The target is the 1.3S subunit of methylmalonyl-CoA carboxyltransferase from Rothia, and the binder is a nanobody (VHH). The site spans several strands and their neighboring loops, where exposed hydrophobic side chains lie among charged ones.

Target sequence: MPQNSNSPQHPNEHTLHSNQDDLGPTIVCAPFAGYLTLLVGQGEHVDAGQKLAIVEALKVETLVTARTHGRVGRITHTDGSYVTGGQLLLTIVPE

Starting nanobody: EVQLVESGGGLVQPGGSLTLSCAASGFTREILKMAWYRQAPGKKRELVAGVSSKGMTTYMDSVKGRFTISRDNAKNSVYLQMNSLRAEDTAVYYCAALVERSPDRVLRYWGQGTLVTVSS

Computed backbone of the complex, before any changes:
Amino acid sequence: MPQNSNSPQHPNEHTLHSNQDDLGPTIVCAPFAGYLTLLVGQGEHVDAGQKLAIVEALKVETLVTARTHGRVGRITHTDGSYVTGGQLLLTIVPE
Amino acid sequence: EVQLVESGGGLVQPGGSLTLSCAASGFTREILKMAWYRQAPGKKRELVAGVSSKGMTTYMDSVKGRFTISRDNAKNSVYLQMNSLRAEDTAVYYCAALVERSPDRVLRYWGQGTLVTVSS
């Protein structure tokens, strides 16, 4: 849930200490069309910054990294398969 | 100075076995994944099997239960044990290594390829 505070209030902490589970798992999508290389398996613990996958186009091999820690949930494509840009690759389930 | 050196290809009868080996040398960074690809005449190159630096393995459906990939991280070597070979497995097999070049970029290095022919 976004903070909608536009001006400084009192320096009191907001009550948003816990993550918002209603956003669901973190969605990891292909940055562009290409061939998928998986670096992690279902159920694997990952840290933020951990390398998850590579998407290879004709001229570019790009790493896909975790923005959050958690466990790899569903992986929706097989290793080596062709994916399109924006396609869901996997989820990271908050711990 | 970076090299992938493949070995183990050859002619084999259906139902036979081969072990492919690939040794990586000259790499100064972690190899994120090593894999075997194959390309038969007139077909696209396809991923056969892969193994990550953490030991996670993947296989194309048609080789599951017949092929086993393994990796020795200390030697940066990968092996493909191929059992119960079929004519459809005939192809040039390529070793590949995926290496981090920068925080968001990788390079893929290829071996020279080794021919596997399955013929009665």
């Amino acid at each position: 849930m976004p903070q909608n505070s536009n001006s400084p209030q009192h320096p009191n902490e907001h009550t948003l200490h816990s993550n918002q589970d209603d956003l669901g798992p973190t969605i990891v999508c292909a940055p562009f069309a290409g061939y998928l290389t998986l670096l992690v398996g279902q159920g694997e613990h990952v840290d933020a910054g951990q390398k998850l996958a590579i998407v290879e186009a004709l001229k570019v091999e790009t790493l896909v990294t975790a923005r959050t820690h958690g466990r790899v949930g569903r992986i929706t494509h097989t290793d080596g398969s062709y994916v399109t840009g924006g396609q869901l690759l996997l989820t990271i389930v908050p711990e | 100075e970076v090299q992938l050196v493949e070995s183990g290809g050859g002619l084999v009868q259906p139902g036979g076995s081969l072990t492919l080996s690939c040794a990586a040398s000259g790499f100064t960074r972690e190899i994120l994944k090593m894999a075997w690809y194959r390309q038969a005449p007139g077909k696209k190159r396809e991923l056969v099997a892969g193994v990550s630096s953490k030991g996670m393995t993947t296989y194309m459906d048609s080789v599951k239960g017949r092929f086993t990939i393994s990796r020795d991280n200390a030697k940066n070597s990968v092996y493909l044990q191929m059992n119960s070979l079929r004519a459809e497995d005939t192809a040039v097999y390529y070793c590949a290594a995926l290496v981090e070049r920068s925080p968001d970029r990788v390079l893929r290095y290829w071996g020279q390829g080794t021919l596997v022919t399955v013929s009665s």

Residues are numbered sequentially along each chain, not by an antibody scheme. All structures and binding effects here are computed rather than measured, and may be mistaken.

At the start, the nanobody's K33, L47 and T58 gather around target D79, while its CDR3 loop reaches target T37, K51, I54, E56, E61 and L63. Each variant is made from the parent sequence, the best design so far, and compared with it. Mutations always refer to the nanobody.

## Variant 1: D104->L and R108->G

Making D104->L and R108->G together in CDR3 reduces predicted binding. In the parent sequence, D104 forms a backbone-to-backbone hydrogen bond with target L63, and R108 forms a salt bridge with target E56. The variant cannot be placed reliably on the target, and the effects of the two mutations cannot be separated.

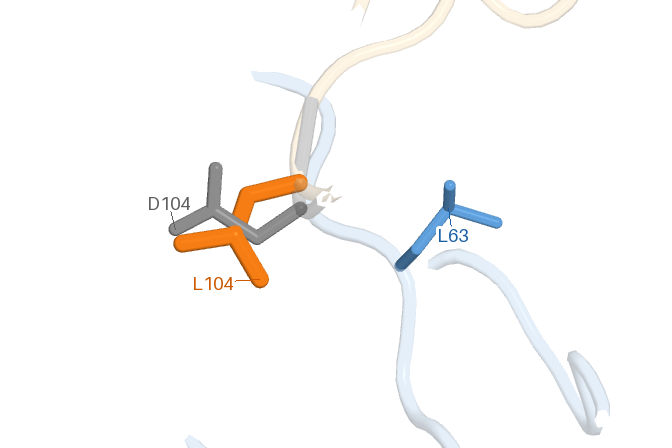
D104->L beside target L63, with the old side chain in gray, the new one in orange and the target in blue. The close-ups each come from a single predicted structure, whose polar contacts are dashed; only those that persist from model to model count as bonds in the text.

## Variant 2: T58->Y

T58->Y in CDR2 gives a poorer predicted binder. Threonine rests against target D79 and hydrogen-bonds to it, whereas tyrosine yields no dependable model of the complex. Tyrosine also has a hydroxyl, but its long ring probably puts that group out of position.

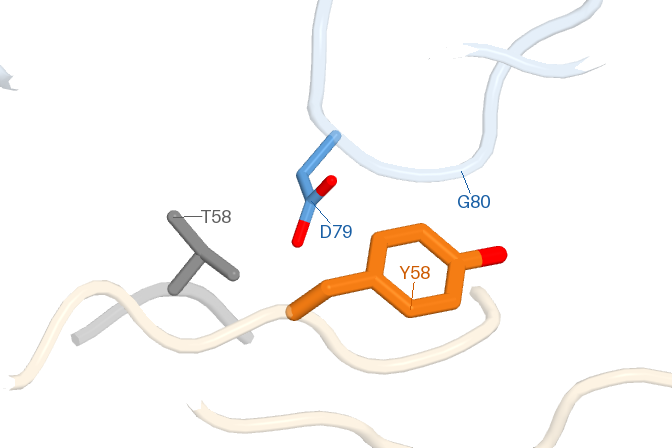
T58->Y with target D79 and G80.

## Variant 3: T58->V

With T58->V, the design ranks lower, and its binding geometry is uncertain. Valine has nearly the shape of threonine but carries a methyl in place of the hydroxyl. The comparison suggests that the hydrogen bond to target D79 matters.

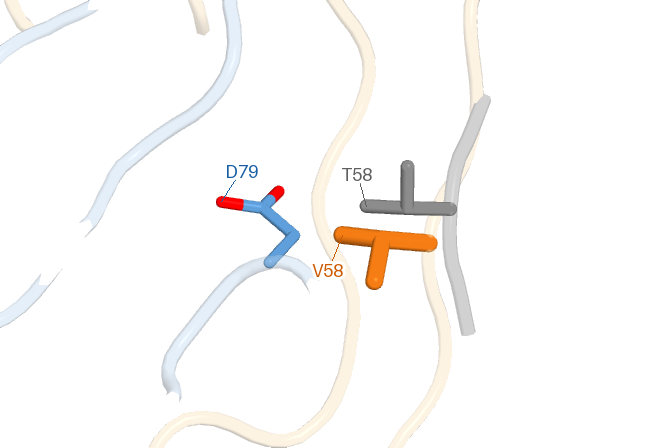
T58->V next to target D79.

## Variant 4: T58->S

T58->S leaves predicted binding essentially unchanged. Serine keeps both the hydrogen bond and the close contact with target D79, so a short side chain with a hydroxyl appears sufficient. The parent sequence retains T58.

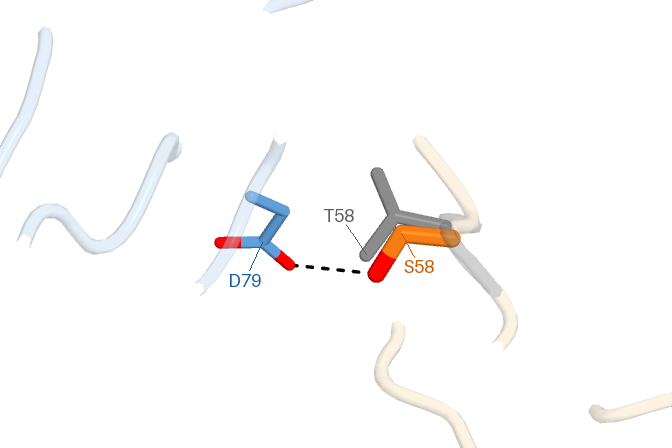
T58->S alongside target D79.

## Variant 5: L32->M

L32->M in CDR1 improves predicted binding. Leucine lies against target K51, and the longer, more flexible methionine also reaches target L39, plausibly covering more hydrophobic surface. Elsewhere, nanobody K44 gains a hydrogen bond to target Y35, which may contribute. This variant becomes the parent sequence.

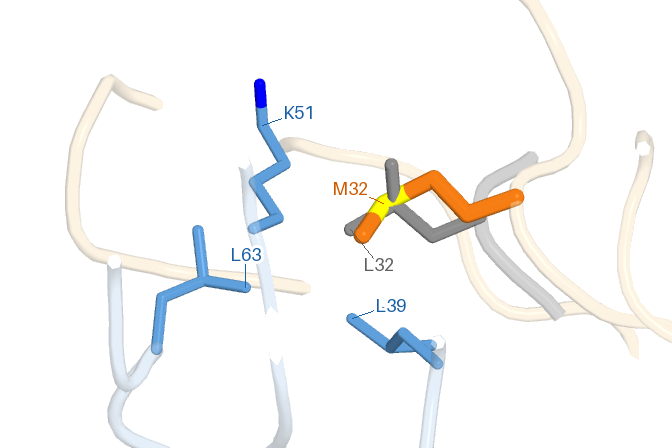
L32->M among target L39, K51 and L63.

## Variant 6: V106->I

The CDR3 mutation V106->I ranks about level with the parent sequence. Valine contacts target I54, E61 and L63; isoleucine keeps the two hydrophobic partners and trades E61 for K51. Nanobody K44 loses its bond to target Y35, and nanobody M56 leaves target V40, with no evident net cost. V106 stays.

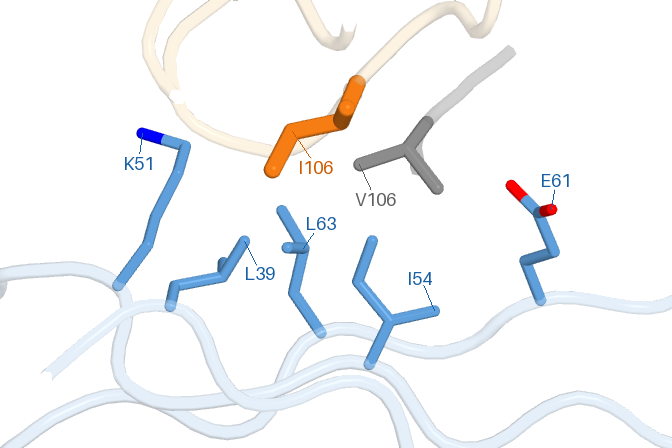
V106->I with target L39, K51, I54, E61 and L63.

## Variant 7: T58->I

T58->I is strongly disfavored by the calculation, and no convincing bound arrangement emerges. Isoleucine cannot supply threonine's side-chain hydrogen bond to target D79. It is also bulkier than valine, and crowding a carboxylate with hydrocarbon may explain the larger penalty.

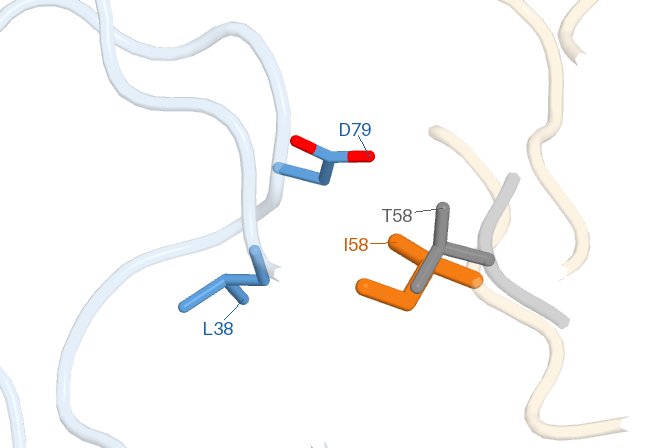
T58->I near target L38 and D79.

## Variant 8: K54->L and D104->G

Combining K54->L in CDR2 with D104->G in CDR3 lowers predicted affinity. The salt bridge from K54 to target E44 disappears, and leucine only grazes target E44 and Q50. Glycine loses the backbone hydrogen bond to target L63, perhaps because it loosens the loop. Hydrogen bonds to target Y35 and T37 also go, while nanobody E100 gains contact with target L63. Either mutation could be responsible.

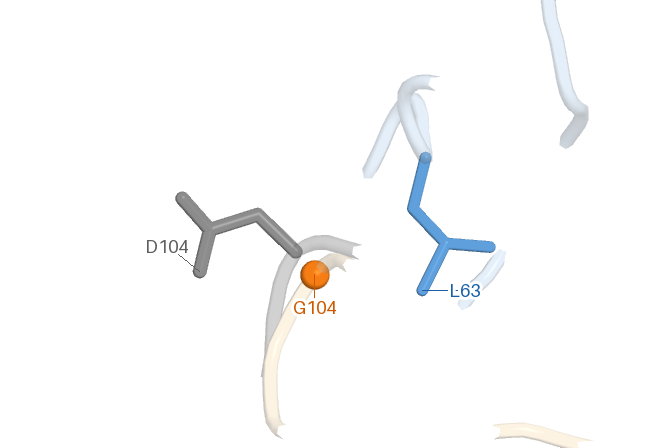
D104->G beside target L63.

## Variant 9: V106->F

Predicted affinity is about the same with V106->F. The ring meets the same target residues as valine, I54, E61 and L63, so this parent sequence seems to have room for an aromatic group here. Nanobody K44 and R108 lose their polar links to target Y35 and E61, respectively. The mutation is not carried forward.

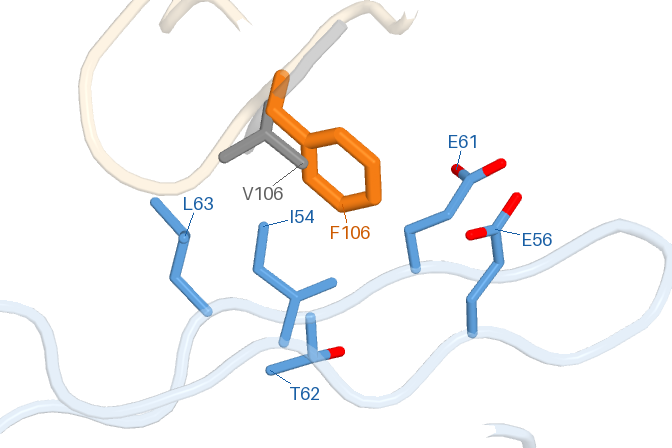
V106->F with target I54, E56, E61, T62 and L63.

## Variant 10: S52->T

S52->T in CDR2 makes a better predicted binder. Serine hardly reaches target L39, whereas threonine sits against it. The added methyl probably fills a small gap beside the leucine without giving up the hydroxyl. T52 joins M32 in the parent sequence.

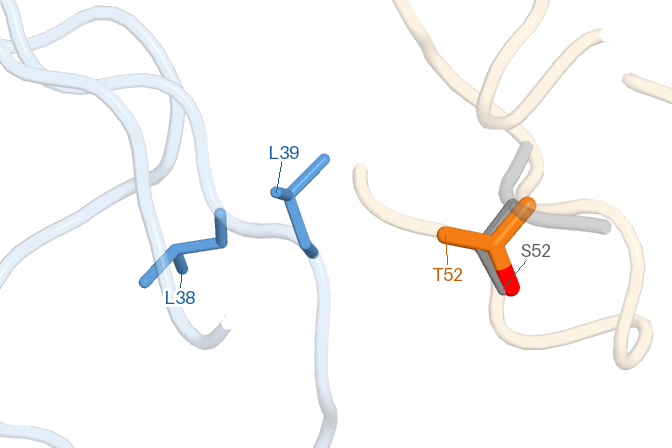
S52->T next to target L38 and L39.

## Variant 11: M32->L and R108->M

The pairing of M32->L in CDR1 with R108->M in CDR3 ranks higher. The restored leucine contacts target L39 and K51, where methionine in the current parent sequence reaches only K51. Position 108 gives up salt bridges with target E56 and E61 for a backbone hydrogen bond to E61.

Nearby, nanobody L98 settles against target L39 and I54, while nanobody E100 and V106 lose packing against target K51 and I54, respectively. Better hydrophobic packing may outweigh the lost salt bridges, though neither mutation can be credited alone. Both enter the parent sequence.

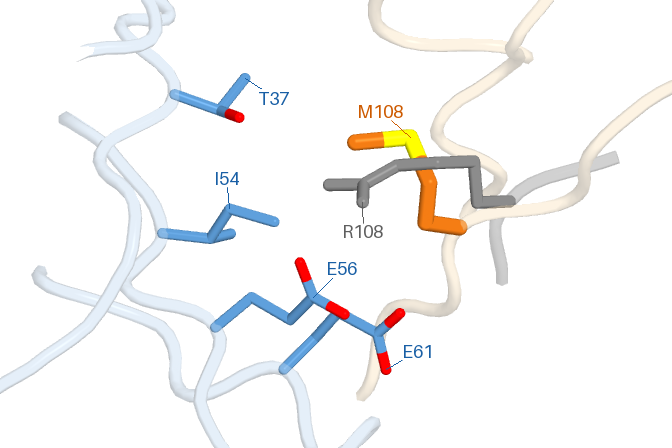
R108->M among target T37, I54, E56 and E61.

## Variant 12: L107->N

Predicted binding is reduced by L107->N in CDR3. Leucine only brushes target E61, and asparagine has no consistent partner, so the cost is probably indirect. The loop appears to shift: nanobody L98 leaves target L39, and nanobody P103 and M108 lose their backbone hydrogen bonds to target K51 and E61. Nanobody V106 does gain contact with target I54 and E61.

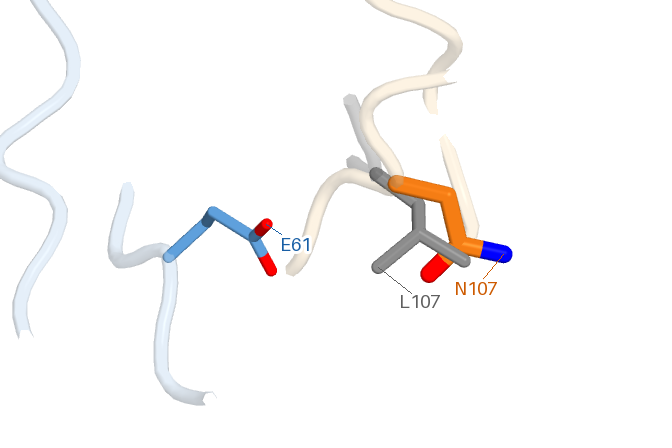
L107->N near target E61.

## Variant 13: E100->Q and V106->S

E100->Q with V106->S, both in CDR3, gives a much poorer predicted binder. Glutamine still touches target K51 but lacks the charge for glutamate's salt bridge. Valine lies against target K51 and L63, whereas the small, polar serine merely skims the surface. Nanobody L98 also loses target L39, and nanobody P103 its bond to target K51. Lost charge pairing and lost packing may both contribute.

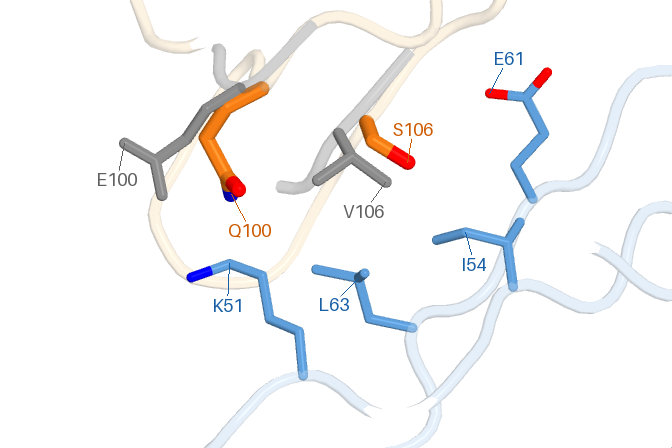
V106->S and E100->Q with target K51, I54, E61 and L63.

## Variant 14: T52->N

T52->N ranks far lower. Asparagine replaces threonine's packing against target L39 with hydrogen bonds to that residue's backbone and to target E44. Nanobody L98 also loses target L39, and nanobody M108 its bond to target E61, although some packing is gained elsewhere. New hydrogen bonds must repay the cost of removing water from polar groups, and these may not make up for the lost hydrophobic contact.

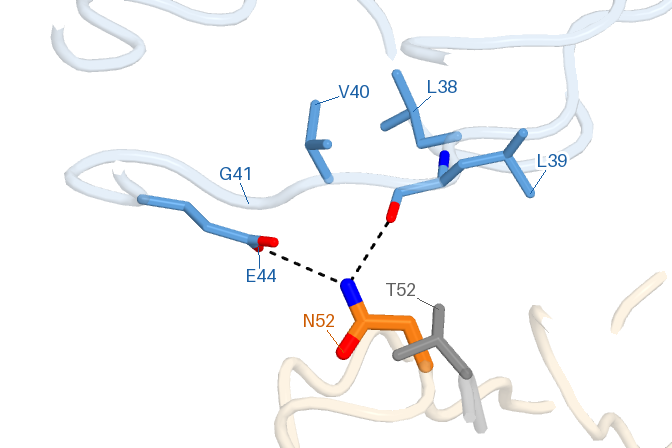
T52->N with target L38, L39, V40, G41 and E44.

## Variant 15: P103->L and V106->T

Together, the CDR3 mutations P103->L and V106->T are disfavored by the calculation. Proline's backbone hydrogen bond to target K51 gives way to a glancing contact, possibly because leucine restrains the loop less. Threonine keeps target L63 and exchanges K51 for I54, bringing a hydroxyl toward hydrophobic surface. Nanobody M108 also loses its bond to target E61. Each mutation's share is unknown.

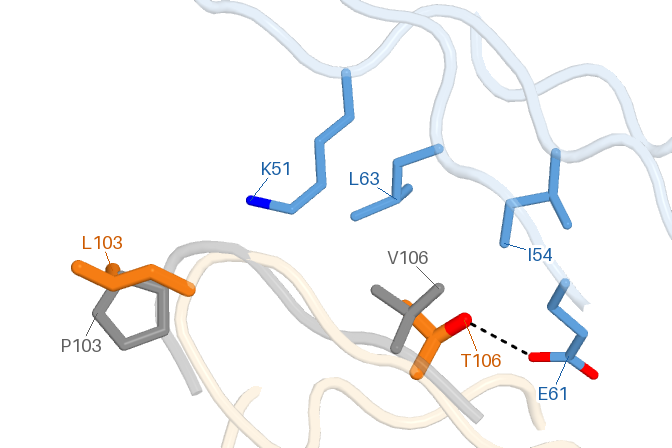
V106->T and P103->L with target K51, I54, E61 and L63.

## Variant 16: T52->W

Predicted affinity is much lower with T52->W. Threonine fits against target L39, but the tryptophan variant has no trustworthy placement. A space that suits one extra methyl is probably too small for an indole ring.

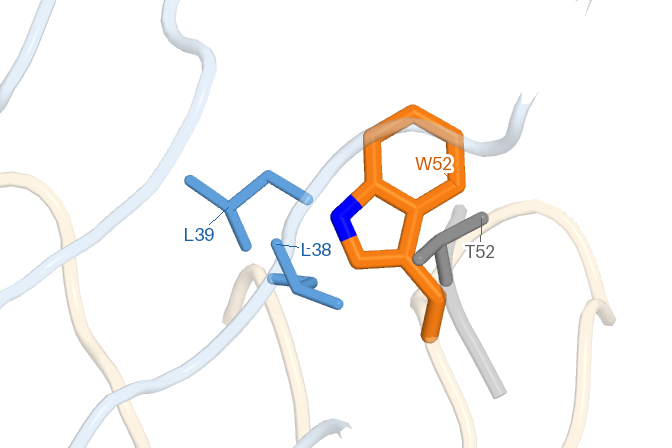
T52->W beside target L38 and L39.

## Variant 17: V106->L

V106->L sharply reduces predicted binding. Leucine keeps valine's contacts with target K51 and L63 and adds I54, while nanobody M108 loses its backbone hydrogen bond to target E61. These changes do not readily explain so large a drop. Isoleucine and phenylalanine are tolerated in an earlier parent sequence, so both side-chain shape and the surrounding sequence may matter.

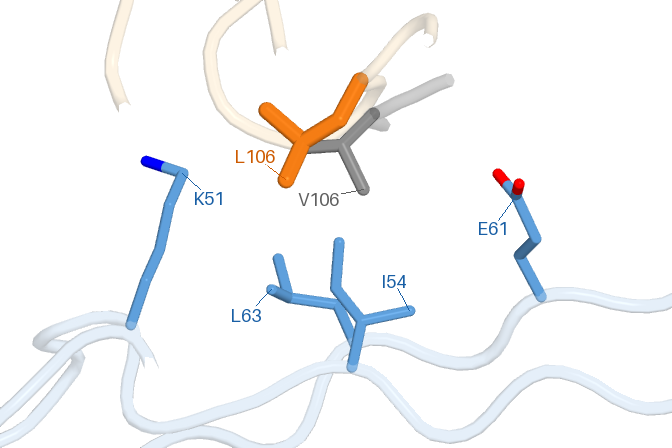
V106->L among target K51, I54, E61 and L63.

## Variant 18: D104->Q

D104->Q makes no appreciable difference to predicted binding. In this parent sequence, aspartate has only marginal contact with target L63, as does glutamine. The negative charge seems dispensable here, but with nothing gained, D104 stays.

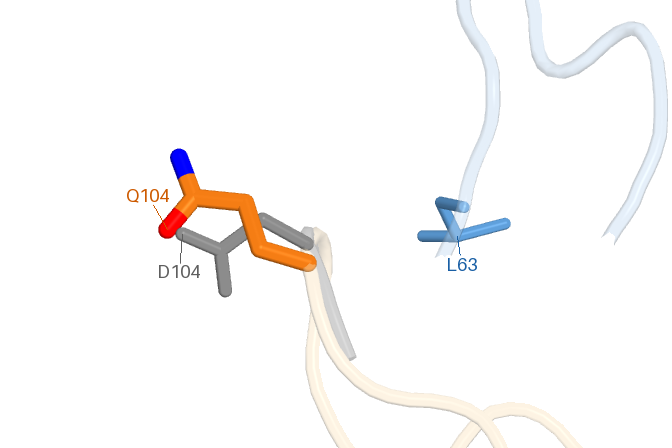
D104->Q near target L63.

## Variant 19: T52->P and L98->I

With T52->P in CDR2 and L98->I in CDR3, the design ranks far lower. Both original residues contact target L39, and L98 also meets target I54; the variant has no reliable bound structure. Proline could distort the backbone and isoleucine's branching could disturb packing, but neither is tested alone.

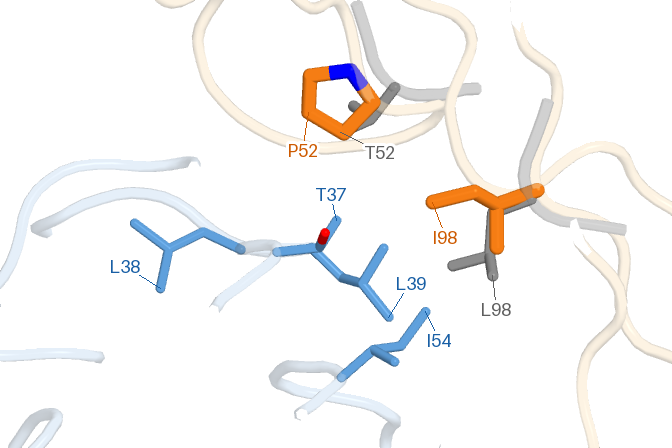
L98->I and T52->P with target T37, L38, L39 and I54.

## The best design and what the predictions favor

Variant 11 is the best overall and ranks far higher than the start, with an interface modelled at moderate confidence. Because position 32 returns to leucine, its only net mutations are S52->T and R108->M.

Final nanobody: EVQLVESGGGLVQPGGSLTLSCAASGFTREILKMAWYRQAPGKKRELVAGVTSKGMTTYMDSVKGRFTISRDNAKNSVYLQMNSLRAEDTAVYYCAALVERSPDRVLMYWGQGTLVTVSS

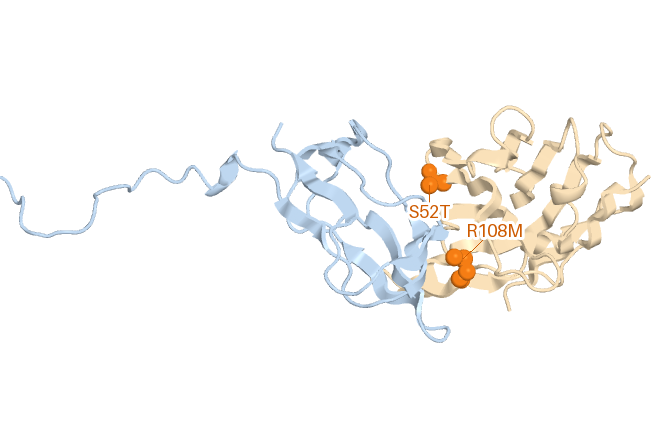
The whole final complex, with the target in pale blue, the nanobody in pale orange and the side chains that differ from the start as orange spheres.

The predictions favor a binder that surrounds target L39 with closely fitting nonpolar groups, here from L32, T52 and L98, while V106 covers target L63. Threonine is the best residue tried at binder position 52, and position 58 needs a short hydroxyl side chain, threonine or serine, facing target D79. M108 is favored in combination with L32.

Around this center, the modelled interface pairs binder K33, K54 and E100 with the opposite charges of target D79, E44 and K51, although no variant isolates these salt bridges. Binder P103 and M108 add backbone hydrogen bonds, and L107 may help hold them in place.

The predictions argue against hydrophobic or bulky replacements at binder position 58, asparagine or tryptophan at 52, and asparagine at 107. At 106, valine is the safest choice: leucine is strongly disfavored, and both paired variants that put a polar residue there rank lower.